# Mutating a helical minibinder against ribosomal protein L23

A phenylalanine, set between a leucine and a lysine at the end of a helix, marked the binding site on bacterial 50S ribosomal protein L23. An 88-residue minibinder was modelled against this surface. All structures and binding outcomes here were computed, and none came from an assay.

Target sequence: MILLKPIITEKSHQATSRGVFTFAVLPLASKSQIRQEVETLFKVNVLKITTRRAHLTPKKTGSRRLEGTAKVGKYARVQLKAGQTISLFDLKEKA

Starting binder: SEEQVRMWLNYMERSADEIFAMYRRKLREARRSGSEEAIRDAKEYYRDLLEIAAENIRDYKPLFSPRLRRRAERLIRKIERYIRVIDQ

In the starting model, binder helix 1 ran from target Ser87, past Phe42 and Leu41, to Met1. Binder helix 2 met target Leu4 to Ile8 and Leu88 to Lys92. Each trial mutated the template, meaning the best binder so far.

## Trial 1: Ser1Ala and Met7Phe

The Ser1Ala and Met7Phe variant was judged inconsequential for predicted binding, and the template stayed. In the binder's opening loop, Ser1 had made a backbone hydrogen bond to target Ser87, which Ala1 only grazed. On helix 1, Met7 had rested on target Leu41, whereas Phe7 leaned on Lys43, trading one packing contact for another.

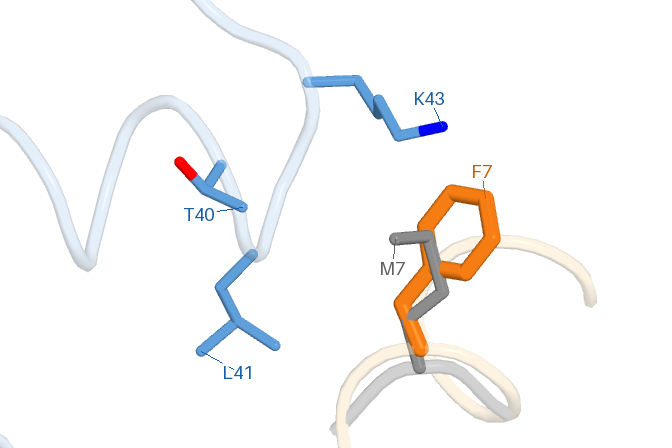
Met7Phe near target Thr40, Leu41 and Lys43, with the old side chain gray, the new one orange and target residues blue. Here and below, any dashes link polar atoms that lie close in one sampled model; the text goes by what most predictions agree on, which may be fewer bonds.

## Trial 2: Trp8Asn

Predicted affinity after Trp8Asn stood below the template's, and the mutation was dropped. On binder helix 1, Trp8 had packed against target Leu41, Phe42 and Leu88. The variant could not be placed reliably, probably because a small polar amide cannot cover that hydrophobic patch.

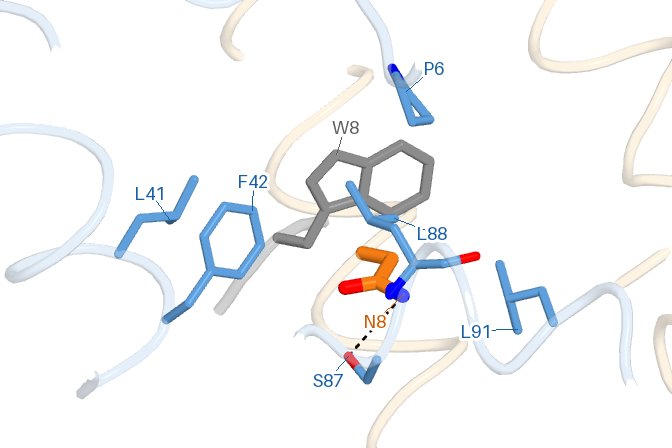
Trp8Asn beside target Pro6, Leu41, Phe42 and Leu88.

## Trial 3: Met7Asp and Tyr45Trp

Against the template, Met7Asp with Tyr45Trp likely tied on binding, so neither was kept. Binder Asp7 exchanged the methionine's packing on target Leu41 for a salt bridge with Lys43. On helix 2, Trp45 reached target Leu66, where tyrosine had held no steady contact. New contacts did not guarantee a predicted gain.

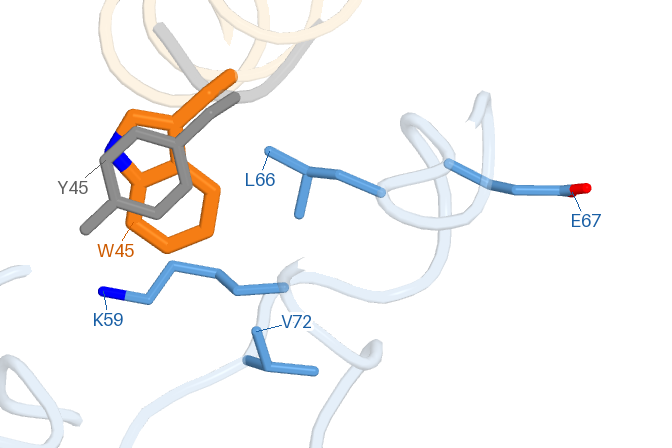
Tyr45Trp with target Lys59, Leu66, Glu67 and Val72.

## Trial 4: Asp48Glu and Leu63Gln

The Asp48Glu and Leu63Gln variant was modelled as neutral and set aside. On binder helix 2, the longer Glu48 touched target Leu66, while Asp48 had lacked a steady partner. Leu63 had packed on target Leu91 and Lys92; Gln63 kept only Leu91, adding a hydrogen bond to its backbone. Binder Trp8 also lost target Leu41, so gains and losses may have cancelled.

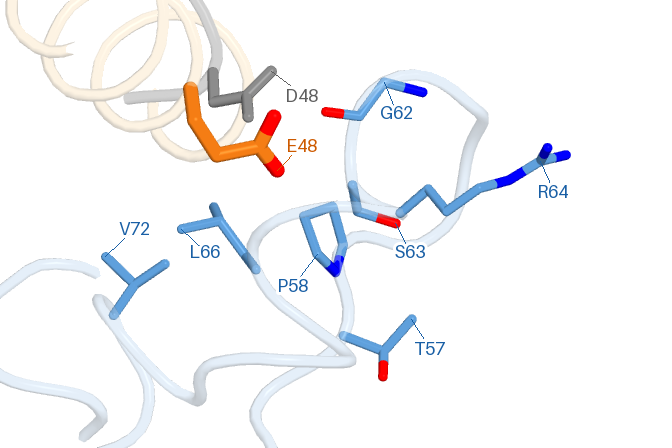
Asp48Glu near target Thr57, Pro58, Arg64 and Leu66.

## Trial 5: Arg14Asn

Computed affinity after Arg14Asn stood level with that of the template, which was retained. Neither side chain at this helix 1 position engaged the target steadily. Binder Tyr11 gained a hydrogen bond to target Glu37, without evident benefit.

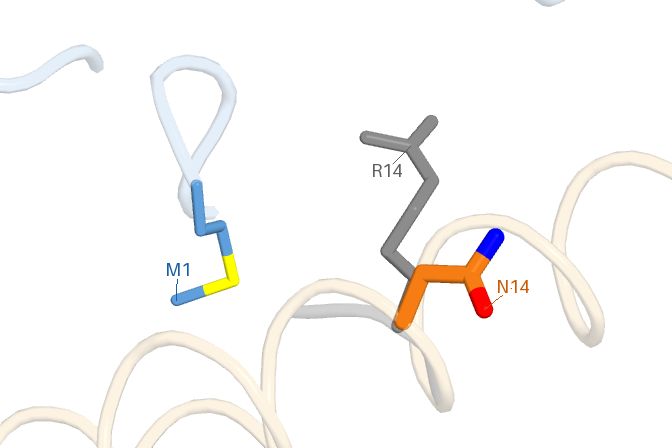
Arg14Asn near target Met1.

## Trial 6: Gln4Glu

Against the template, Gln4Glu was predicted to win on binding, and it was carried forward. Early in binder helix 1, Gln4 had hydrogen-bonded to the backbone of target Phe42, Thr85 and Ser87. Glu4 bonded to the backbone of Ser87 and Leu88 instead, kept the Ser87 side-chain bond and Phe42 packing, and added packing on Ser87. A carboxylate plausibly suited the free backbone NH groups at the start of this target helix.

Elsewhere, binder Tyr11 engaged target Glu37 and binder Ile52 met target Lys5, while binder Asn56 lost its bond to the target Leu4 backbone.

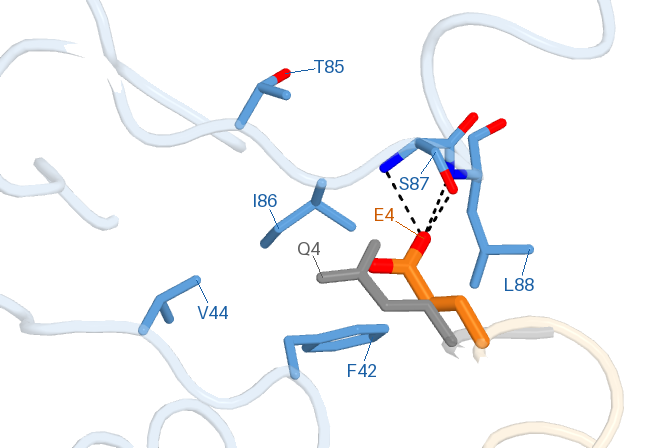
Gln4Glu among target Phe42, Thr85, Ile86, Ser87 and Leu88.

## Trial 7: Asp59Gln

The Asp59Gln variant was predicted to be detrimental and was discarded. In the template, Asp59 on binder helix 2 formed a salt bridge with target Lys92; neutral Gln59 found no lasting partner. Losing the charge probably mattered, though binder Glu4, Tyr11 and Asp48 also lost contacts with target Phe42, Glu37 and Lys71, respectively.

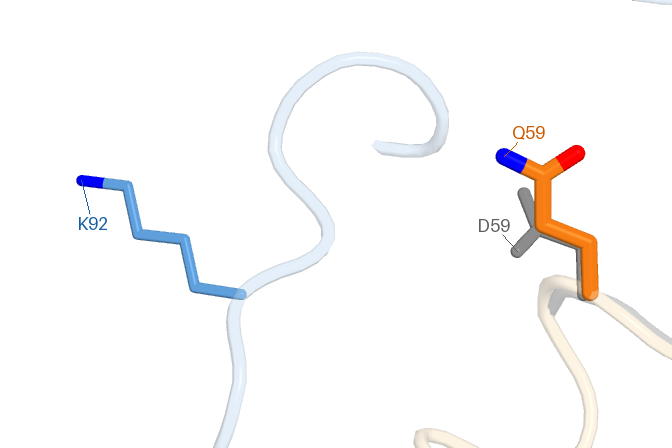
Asp59Gln opposite target Lys92.

## Trial 8: Asp59Phe

Modelled affinity after Asp59Phe fell below the template's, so the aspartate stayed. The variant gave no dependable binding arrangement. Like glutamine, phenylalanine could not form the salt bridge to target Lys92, which again suggested a preference for negative charge.

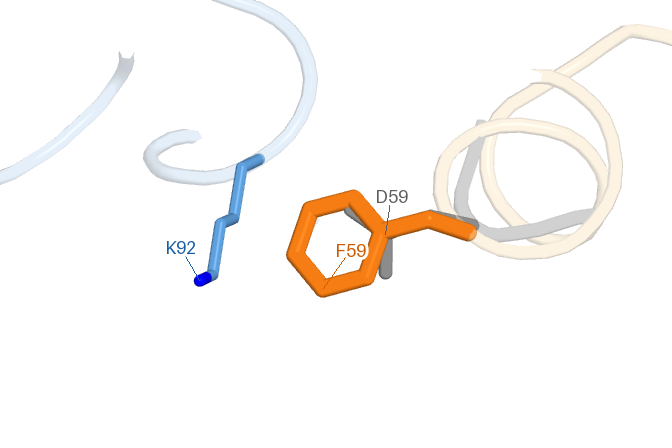
Asp59Phe opposite target Lys92.

## Trial 9: Tyr45Ile

Against the template, Tyr45Ile likely lost on binding and was not adopted. Binder Tyr45 had only brushed target Leu26 and Pro27, and Ile45 made no steady contact. So small a change in contacts left the result largely unexplained.

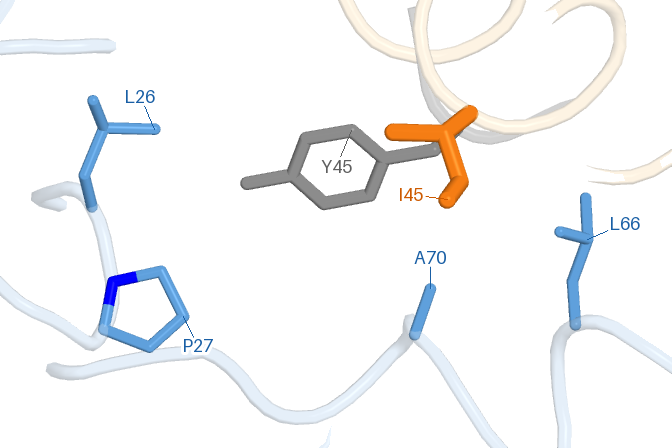
Tyr45Ile near target Leu26, Pro27, Leu66 and Ala70.

## Trial 10: Glu4Lys

The Glu4Lys variant was computed to be strongly detrimental and was rejected. Binder Glu4 had hydrogen-bonded to target Ser87 and Leu88, but with lysine no trustworthy complex emerged. A positive amine cannot accept bonds from backbone NH groups and was probably ill suited to the start of a helix.

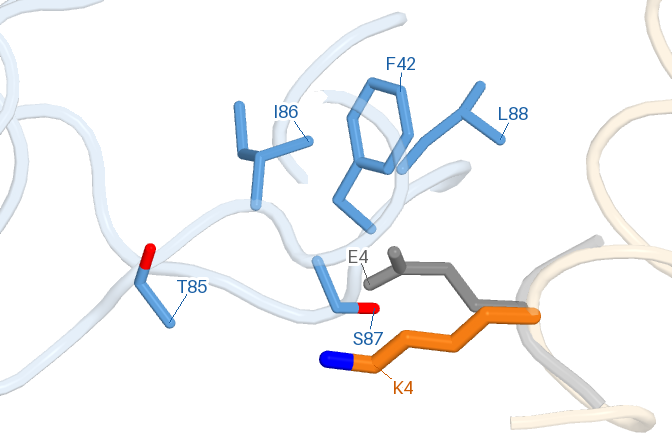
Glu4Lys among target Phe42, Ile86, Ser87 and Leu88.

## Trial 11: Trp8Phe and Ser15Ile

Predicted affinity after Trp8Phe and Ser15Ile stood far below the template's, and both were dropped. On binder helix 1, Trp8 had covered target Pro6, Leu41, Phe42 and Leu88, and Ser15 had touched target Met1. The variant had no reliable placement. The smaller ring may have underfilled the patch, but this pair could not separate that effect from the isoleucine's.

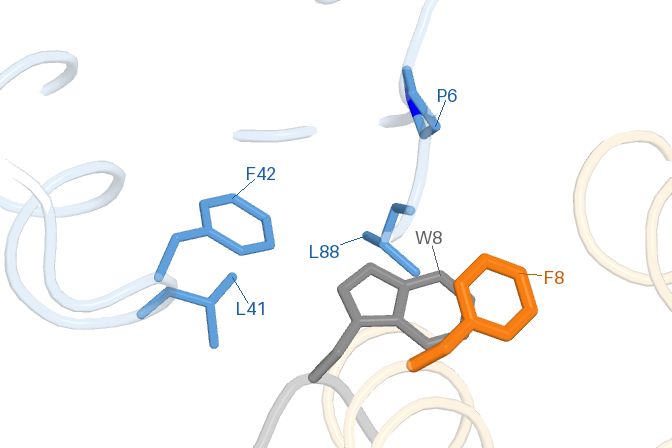
Trp8Phe beside target Pro6, Leu41, Phe42 and Leu88.

## Trial 12: Tyr45Trp

Against the template, Tyr45Trp alone was a predicted tie, and tyrosine remained. Binder Trp45 packed on target Pro27 and Lys71, replacing faint contacts with Leu26 and Pro27. Beside the isoleucine result, this hinted that an aromatic ring suited the position, although a larger one added nothing.

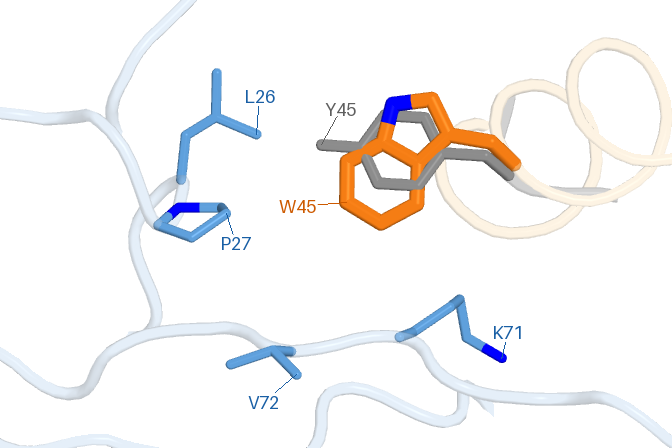
Tyr45Trp with target Leu26, Pro27, Lys71 and Val72.

## Trial 13: Met7Arg and Asp41Glu

The Met7Arg and Asp41Glu variant was predicted to be beneficial and became the template. Binder Met7 had packed on target Leu41 and Lys43. Arg7 kept the Lys43 contact and hydrogen-bonded to the Leu41 backbone, as suits a long donor near the exposed carbonyls at a helix end.

On binder helix 2, neither Asp41 nor Glu41 held a steady contact, but Asp48 gained a salt bridge with target Arg65. Neither mutation was tried alone, so the credit stayed with the pair.

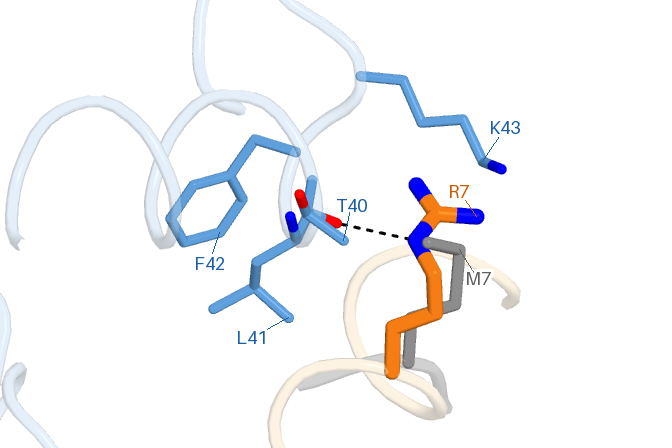
Met7Arg beside target Thr40, Leu41, Phe42 and Lys43.

## Trial 14: Asp48Gln

Expected affinity after Asp48Gln stood level with the template's, and the mutation was not kept. Binder Gln48 still packed on target Pro58, but replaced the Arg65 salt bridge with a hydrogen bond to the Leu56 backbone. This target loop apparently accepted either polar partner.

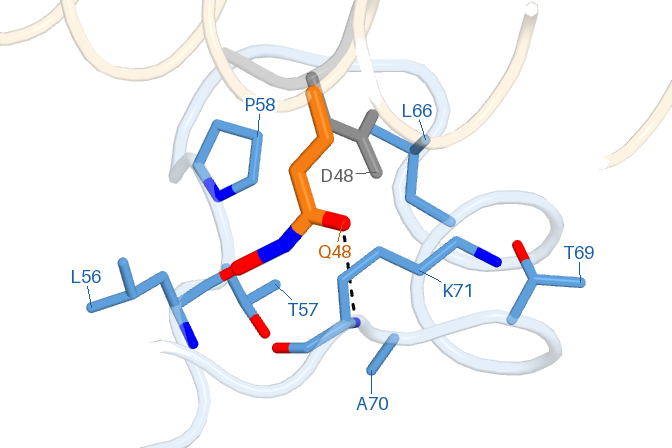
Asp48Gln near target Leu56, Thr57, Pro58 and Leu66.

## Trial 15: Glu4Phe

Against the template, Glu4Phe likely lost on binding, so glutamate stayed. Binder Phe4 packed on target Phe42, Ser87 and Leu88 but made none of the glutamate's hydrogen bonds. Binder Ser1 lost its bond to target Ser87, and binder Trp8 lost target Leu3 and Lys5, although binder Asn56 regained the target Leu4 backbone. Packing seemed a poor substitute for a hydrogen-bond acceptor here.

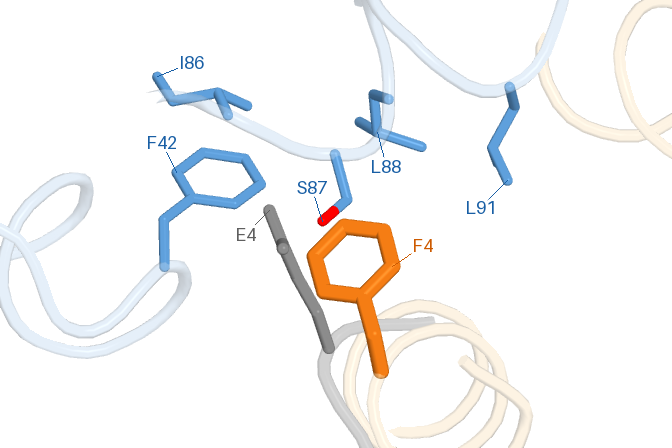
Glu4Phe among target Phe42, Ile86, Ser87 and Leu88.

## Trial 16: Leu49Met

The Leu49Met variant was modelled as detrimental and left behind. On binder helix 2, Leu49 had touched target Leu4, Leu26 and Val72, whereas Met49 kept only Leu4. Binder Asp48 and Glu55 also lost target Arg65 and Pro58, respectively. Branched leucine probably fitted this hydrophobic cluster better than flexible methionine.

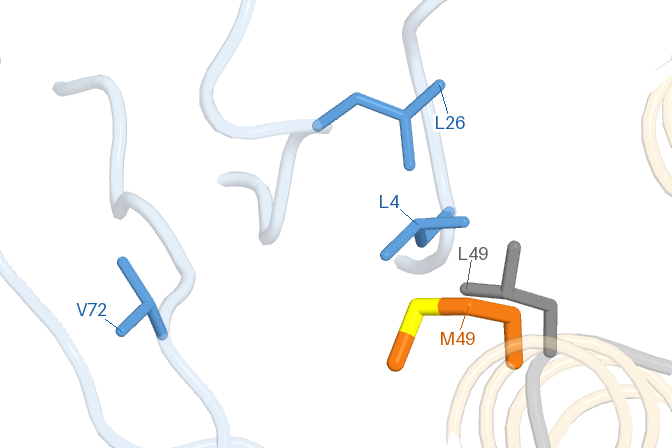
Leu49Met against target Leu4, Leu26 and Val72.

## Trial 17: Ile52Val

Computed affinity after Ile52Val stood below the template's, and isoleucine was retained. Ile52 on binder helix 2 had packed on target Lys5, Leu56 and Pro58. Valine, one carbon smaller, held none of them steadily, presumably for lack of reach. Binder Trp8 also lost target Leu3 and Lys5, and binder Tyr11 lost its bond to target Glu37.

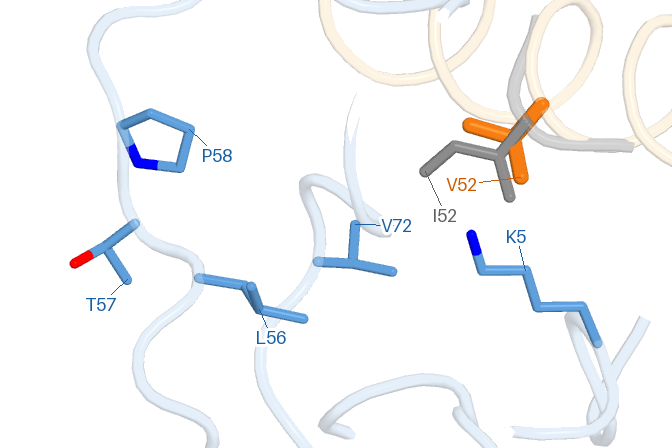
Ile52Val near target Lys5, Leu56, Thr57 and Pro58.

## Trial 18: Ser15Phe

Against the template, Ser15Phe was predicted to win on binding by a wide margin, and it was kept. Binder Ser15 had touched only target Met1, while Phe15 spanned Met1, Leu4 and Leu26. The ring probably buried hydrophobic surface that serine had left open.

Its neighbors rearranged too. Binder Arg14 met target Met1 as binder Glu18 and Ile19 stopped packing there, and binder Ile52 took over target Leu4 from binder Leu49. Binder Glu55 gained a hydrogen bond to the target Lys60 backbone.

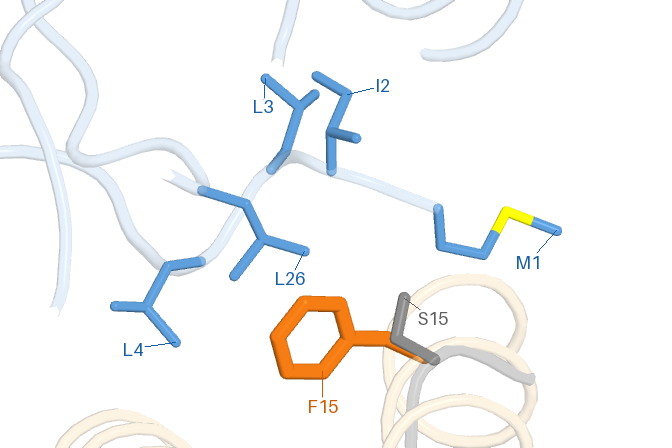
Ser15Phe with target Met1, Ile2, Leu3, Leu4 and Leu26.

## The resulting design

The best design carried Gln4Glu, Met7Arg, Ser15Phe and Asp41Glu. Its predicted binding was far better than the starting binder's, and its interface was modelled with confidence.

Final binder: SEEEVRRWLNYMERFADEIFAMYRRKLREARRSGSEEAIREAKEYYRDLLEIAAENIRDYKPLFSPRLRRRAERLIRKIERYIRVIDQ

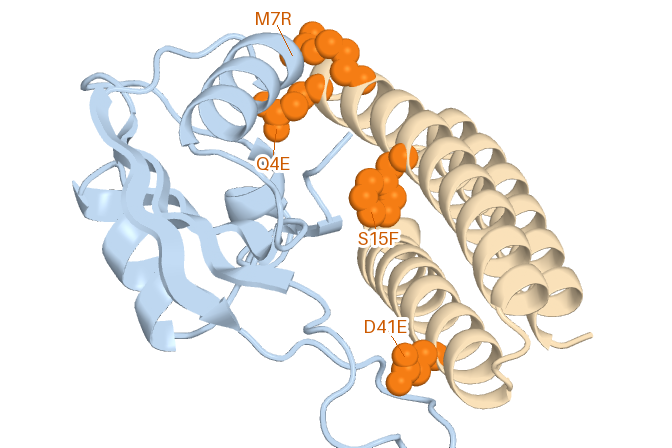
The whole final complex, with the target pale blue, the binder pale orange and side chains that differ from the start as orange spheres.

## What L23 wanted from a binder

On binder helix 1, the predictions favored glutamate at position 4, bonding to target Ser87 and Leu88, and tryptophan at 8, over target Pro6, Leu41, Phe42 and Leu88. They strongly favored phenylalanine at 15, across target Met1, Leu4 and Leu26. Arginine at 7 was favored in combination with glutamate at 41, which touched target Leu66 in the final model.

On binder helix 2, they favored leucine at 49, against target Leu26 and Val72, and isoleucine at 52, against target Lys5, Leu56 and Pro58. Aspartate was preferred at 59, although its salt bridge to target Lys92 was not among the final model's contacts. Binder position 45 accepted tyrosine or tryptophan, and 48 accepted aspartate or glutamine. Binder Tyr11, near target Met1 to Leu3, and Tyr60, near target Leu88 to Lys92, made broad contacts but were never varied.

The predictions argued against lysine or phenylalanine at binder position 4, asparagine at 8, and Trp8Phe combined with Ser15Ile. They also disfavored isoleucine at 45, methionine at 49, valine at 52 and removing the charge at 59.